# A minibinder against a heavy-metal-associated domain-containing protein

A strand phenylalanine offered its aromatic ring at the modelled site on the target, a heavy-metal-associated domain-containing protein from Bacteroidota. All structures and binding outcomes were computed, and none was measured.

Target: MRCLFFILLASSCSLGYCQKNKFDTLFIQTSALCQDCKQRIESSLNNQRGVKYAELDLDTKVAICVYRPAKNTASCLRLAVAKVGYDADDVKAYPEAVLLLPKCCQPGGH

Starting binder: SLMLKMLIKQKIKQIKMKIENIKSNERTIREEKKYPPSSKKMRRVVQDNKRDMEKNIKKQKIQIIIIIIQIILLLA

A model of the two together, with the target as the first chain:
Amino acid sequence: MRCLFFILLASSCSLGYCQKNKFDTLFIQTSALCQDCKQRIESSLNNQRGVKYAELDLDTKVAICVYRPAKNTASCLRLAVAKVGYDADDVKAYPEAVLLLPKCCQPGGH
Amino acid sequence: SLMLKMLIKQKIKQIKMKIENIKSNERTIREEKKYPPSSKKMRRVVQDNKRDMEKNIKKQKIQIIIIIIQIILLLA
């Protein structure tokens, strides 16, 4: 009886180790407007630590980012987009970065 | 006993964490359907990651069942 409980406890400890995904996929709604915006966002994301590949679809304005969650977080990736002058989901673009964008890439009215 | 109550509480916490992980992975898979990748390269990358996520979901579900059985055995 006690040996069975110890075996159950040991199995539970092993099962307590989460099998984490090697990669996560993050979808970021952006304020991208043009091909230059796409290139800037993709370059920013692809230069982030742990990012395997990132691509933005101009039709949806959604950036798809596949990354290692052991090396980065969704919050840091959204922040990387905001730092280059684009909204990233609920994270607003840095105003200073927006001013450095070409006018064709600056957010207009919606 | 108190020790038994604490052990059961810990196993319930483990189940809750695994359920949260499963929900997160399933949400990602649903978003992949809503925003399909447009390039061949991104489709391959996303599909490879999707297979890993589905494998992990299945493993987590089995582990939850095992933990539930362990709780039942502890209460017997």

The binder comprised two helices joined by a loop. Each design added substitutions to the template, the best binder so far, and these were carried forward only when it became the new template.

## The strand face around target Phe27 and Tyr53

Design 1 changed leucine 7 to glycine and glutamate 31 to tyrosine, which had touched target Leu9 and Phe27, respectively. Predicted affinity was essentially unchanged. Tyr31 stayed against target Phe27 while Gly7 made no lasting contact, suggesting that the leucine was dispensable.

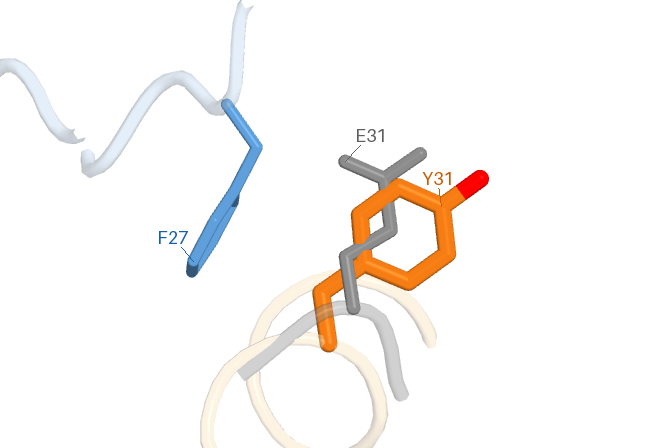
Glutamate 31 to tyrosine beside target Phe27, with the old side chain gray, the new one orange and the target blue. These views use one predicted model apiece and draw its polar contacts as dashes; some don't hold up in repeat predictions, and the text doesn't count them.

Design 2 changed lysine 41 to tyrosine and isoleucine 66 to tyrosine. The lysine had rested on target Tyr53, and the isoleucine had grazed target Leu15. The pair underperformed the template in the prediction. Tyr41 kept its partner, but Tyr66 had none, and binder Gln63 and Gln70 left target Leu15 and Leu8, possibly displaced by the bulkier ring nearby.

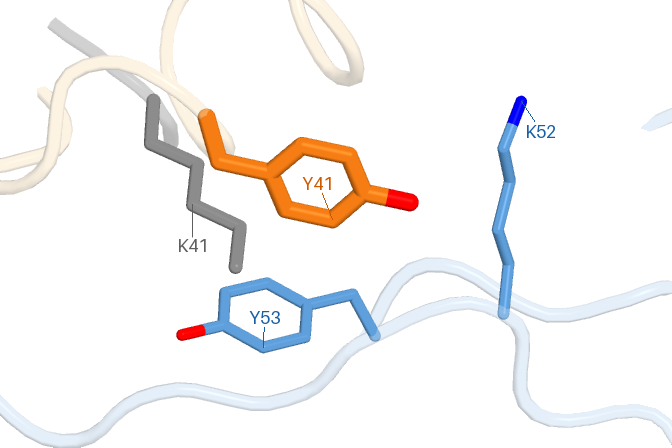
Lysine 41 to tyrosine beside target Lys52 and Tyr53.

Design 3 combined lysine 41 to tyrosine with lysine 18 to isoleucine, removing a hydrogen bond to the target Leu15 backbone. The binder was predicted to hold the target about equally well. In a shifted pose, Ile18 met target Tyr17, and new loop bonds to target Glu55 perhaps offset losses along the target helix.

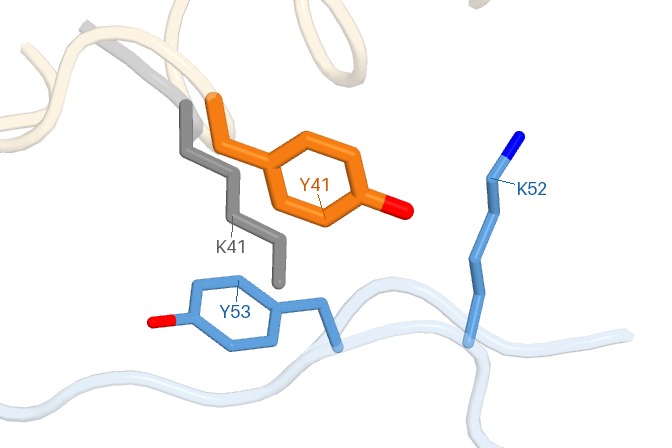
Lysine 41 to tyrosine near target Lys52 and Tyr53.

Design 4 changed glutamate 32 to asparagine and serine 39 to arginine. The glutamate had lain against target Phe27, and the serine had hydrogen-bonded to target Glu55. Much worse binding was predicted. No reliable pose emerged, so contacts could not explain the result.

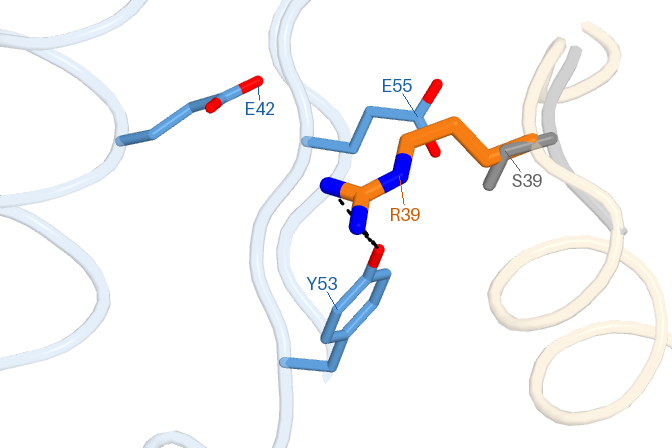
Serine 39 to arginine with target Glu42, Tyr53 and Glu55.

Design 5 changed glutamate 32 to methionine, at target Phe27, and valine 45 to isoleucine, amid target Lys52, Tyr53 and Val66. Its modelled grip was tighter, and it became the template. Met32 reached target Thr25 as well as Phe27, and Ile45 kept the same neighbours. Fuller nonpolar packing probably outweighed contacts lost by binder Thr28 and Asn49, although neither substitution was tested alone.

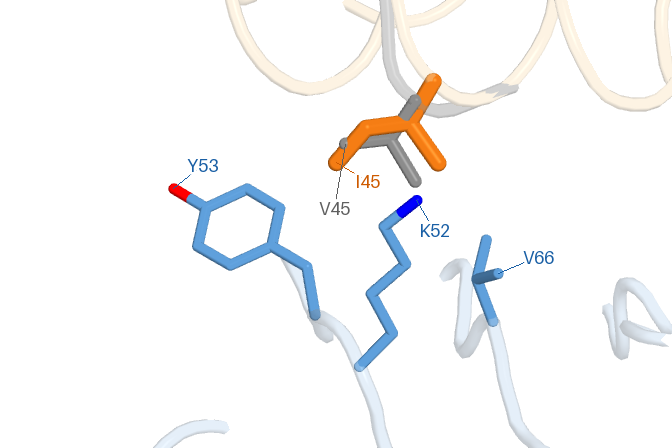
Valine 45 to isoleucine among target Lys52, Tyr53 and Val66.

## The target loop around Asn21 and the binder loop

Design 6 changed aspartate 52 to glutamate and glutamine 60 to asparagine, where the binder had only brushed target Asn21 and Gln19. The computed interface was more stable, and this became the template. Glu52 lay against target Asn21 and hydrogen-bonded to the target Lys22 backbone, while Asn60 settled on target Gln19. Both kept their chemistry, so better-matched lengths plausibly helped.

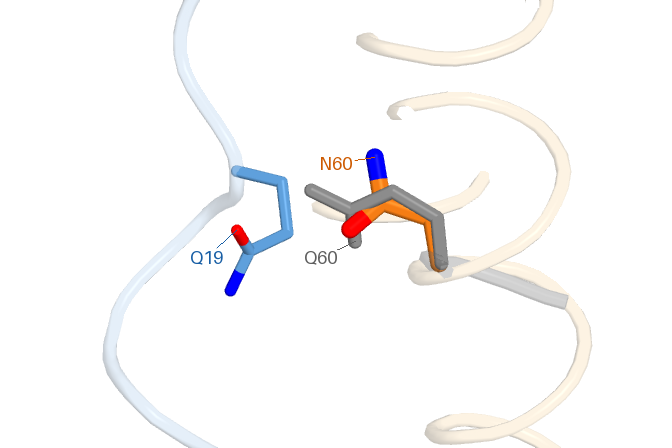
Glutamine 60 to asparagine beside target Gln19.

Design 7 changed glutamate 31 to glycine, at target Phe27, and glutamate 52 to methionine, at target Asn21 and Lys22. Predicted affinity fell sharply. The binder could not be placed with confidence. Glycine offers no side chain for packing and methionine accepts hydrogen bonds poorly, so either might have contributed.

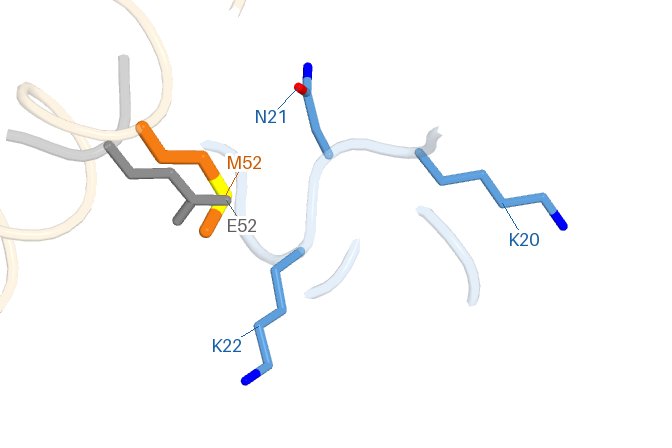
Glutamate 52 to methionine with target Lys20, Asn21 and Lys22.

Design 8 changed serine 38 to proline and methionine 42 to alanine. The serine had hydrogen-bonded to target Glu55, and the methionine had spanned target Tyr53, Ala54, Glu55 and Ile64. In predicted binding, the pair trailed the template. Ala42 reached only target Tyr53, while Pro38 touched target Glu55 and Asp57 without a hydrogen bond. Both thinner packing and lost loop bonds may have mattered.

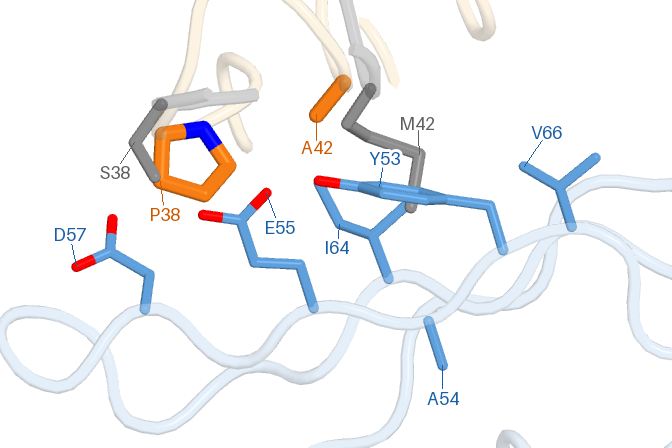
Methionine 42 to alanine and serine 38 to proline near target Tyr53, Glu55, Asp57 and Ile64.

Design 9 changed tyrosine 35 to arginine and glutamate 52 to proline. The tyrosine had covered target Phe27, Thr60 and Val62, and the glutamate had engaged target Asn21 and Lys22. According to the prediction, the binder was far worse at holding the target. No dependable pose remained. Losing the ring and placing proline within a helix were both plausible causes.

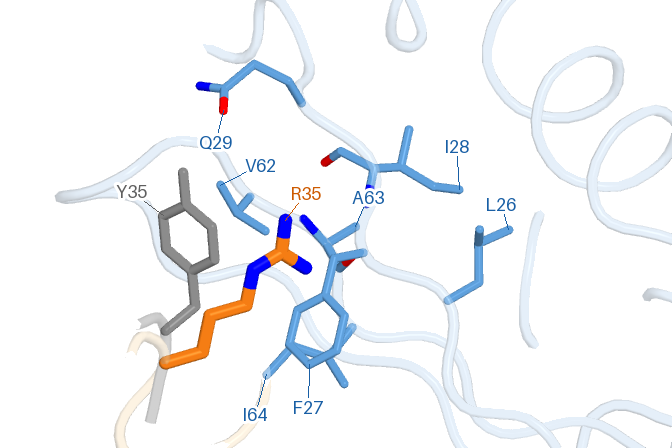
Tyrosine 35 to arginine, laid onto the template's pose, near target Phe27, Gln29, Val62 and Ile64.

## The target helix, its adjoining loop and the interface edges

Design 10 changed asparagine 56 to glutamine and glutamine 70 to isoleucine. The former had contacted target Gln19 and Asn21, the latter target Leu8. Weaker binding was predicted. Gln56 kept a hydrogen bond to target Asn21, but it and binder Lys59 and Asn60 lost target Gln19, and Ile70 found no stable partner. The longer amide may have disturbed the fit along the loop.

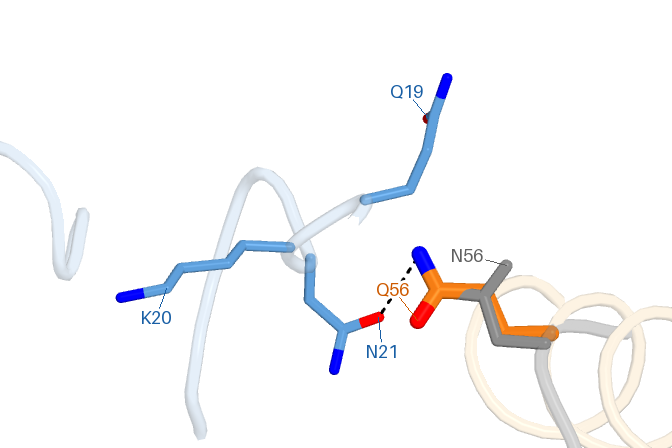
Asparagine 56 to glutamine beside target Gln19, Lys20 and Asn21.

Design 11 changed lysine 11 to glutamate and glutamate 52 to lysine, which had hydrogen-bonded to target Ser12 and the target Lys22 backbone, respectively. The modelled grip was much looser. Glu11 merely skimmed target Ser11, and binder Lys52 had no persistent contact. Both bonds were gone, and nearby target lysines may have repelled the new positive charge.

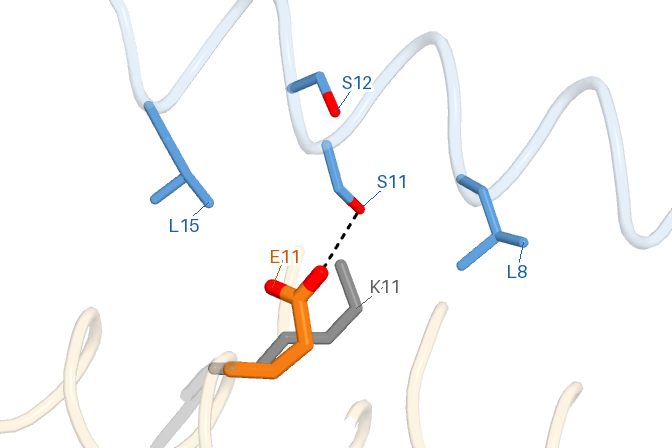
Lysine 11 to glutamate near target Leu8, Ser11, Ser12 and Leu15.

Design 12 changed serine 24 to lysine, serine 38 to lysine and methionine 53 to isoleucine. The first had lacked a regular partner, the second had bonded to target Glu55, and the third had grazed target Asn21. The computed interface was about as stable as before. Lys24 formed a salt bridge with target Asp24, as did Lys38 with target Asp57 and Asp59. These perhaps added little because water competes for exposed charges.

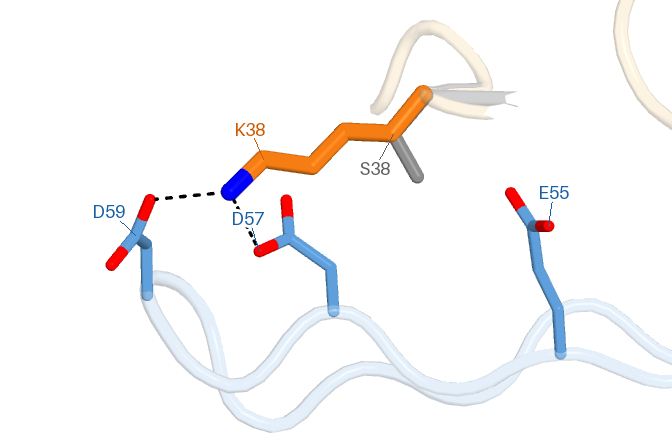
Serine 38 to lysine with target Glu55, Asp57 and Asp59.

Design 13 changed asparagine 21 to glutamine and asparagine 60 to aspartate. The first had brushed target Cys18, and the second had rested on target Gln19. Predicted affinity was roughly unchanged. Both new residues only skimmed target Gln19, and contacts with target Leu15 and Gly16 disappeared, losses that did not explain the neutral result.

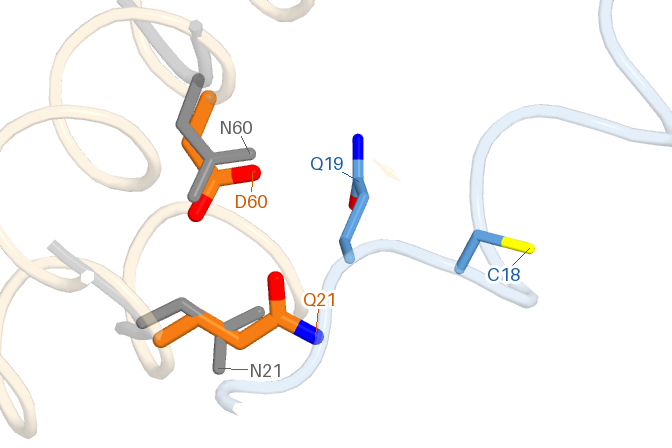
Asparagine 60 to aspartate and asparagine 21 to glutamine beside target Cys18 and Gln19.

Design 14 changed glutamate 52 to lysine, at target Asn21 and Lys22, and glutamine 63 to asparagine, at target Leu15. It fell far below the template in predicted binding. Neither new residue held a contact, the pose shifted, and binder Asn25 lost its bond to target Asn21. Every replacement of Glu52 had fared much worse, suggesting that its backbone bond mattered, although a second substitution always accompanied it.

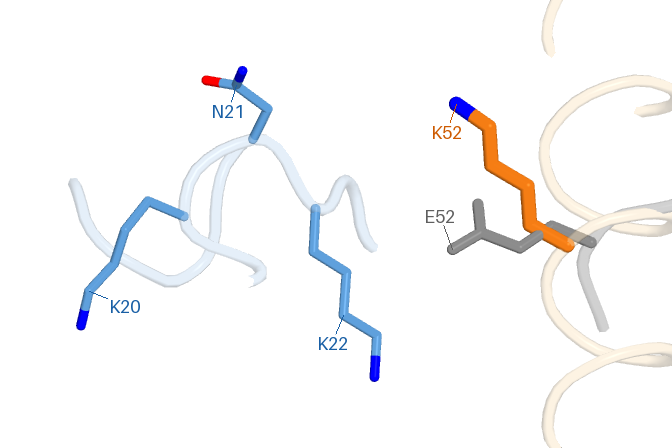
Glutamate 52 to lysine with target Lys20, Asn21 and Lys22.

Design 15 changed lysine 18 to valine, asparagine 21 to glutamine and glutamate 31 to methionine. The lysine had bonded to the backbone of target Leu15 and Tyr17, the asparagine had grazed target Cys18, and the glutamate had touched target Phe27. The binder was predicted to hold the target better and became the template. Val18 lay against target Tyr17 and Cys18, Gln21 against that cysteine, and Met31 against target Phe27. Binder Gln14 and Met17 also met target Tyr17. Nonpolar packing around both rings probably helped, but no substitution could be credited alone.

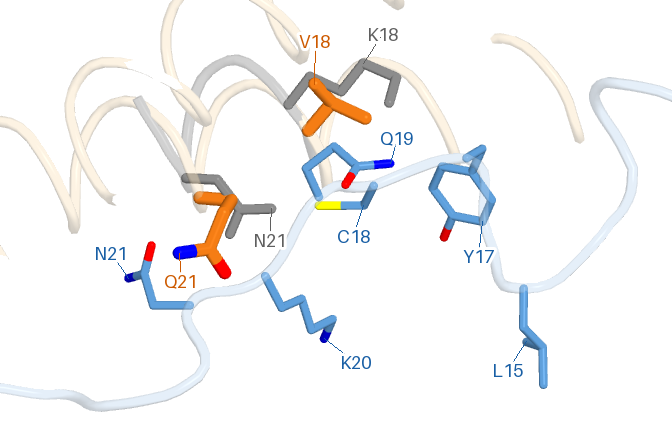
Lysine 18 to valine and asparagine 21 to glutamine near target Leu15, Tyr17, Cys18 and Gln19.

Design 16 changed asparagine 25 to arginine and proline 37 to leucine. The asparagine had hydrogen-bonded to target Asn21, and the proline had lightly touched target Glu55 and Ile64. Much weaker binding was predicted. Arg25 kept that bond and added one to the target Gln19 backbone, while Leu37 met target Ile64. However, binder Val18 left target Cys18, and binder Ser38 and Ser39 lost their backbone bonds to target Glu55, possibly because proline had shaped their loop.

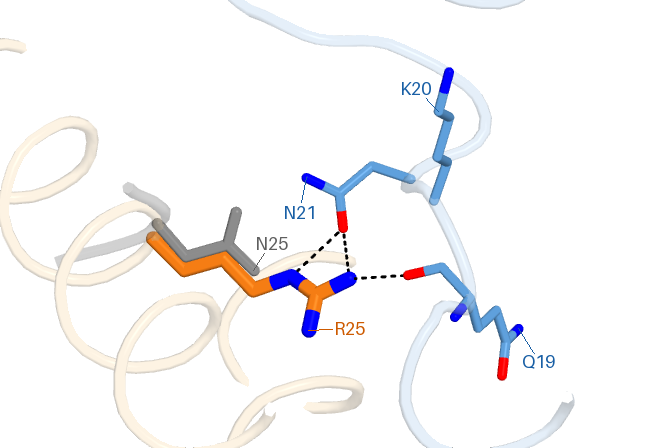
Asparagine 25 to arginine beside target Gln19, Lys20 and Asn21.

## The whole interface

Design 15, which also carried the substitutions of designs 5 and 6, was best overall. Its interface was confidently modelled, and its predicted binding far exceeded the starting binder's.

Its sequence: SLMLKMLIKQKIKQIKMVIEQIKSNERTIRMMKKYPPSSKKMRRIVQDNKREMEKNIKKNKIQIIIIIIQIILLLA

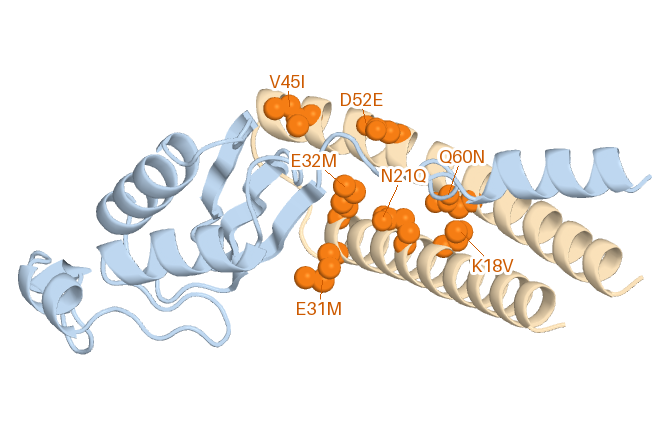
The whole final complex, with the target pale blue, the binder pale orange and side chains that differ from the start as orange spheres.

Against the target strands, the predictions favored nonpolar or aromatic binder side chains: Met31, Met32 and Tyr35 around target Phe27, and Met42 and Ile45 around target Tyr53. Along the target loop, they favored binder Val18 and Gln21 at target Tyr17 and Cys18, followed by hydrogen-bonding groups of suitable length in binder Glu52, Asn56 and Asn60. They also favored retaining binder Asn25, Pro37 and Ser39, with the binder loop bonded to target Glu55.

Because substitutions came in groups, these preferences remained inferences. Extra salt bridges brought no clear predicted gain, and the predictions disfavored designs that replaced binder Glu52, shortened Met42, or put arginine at binder position 25, 35 or 39.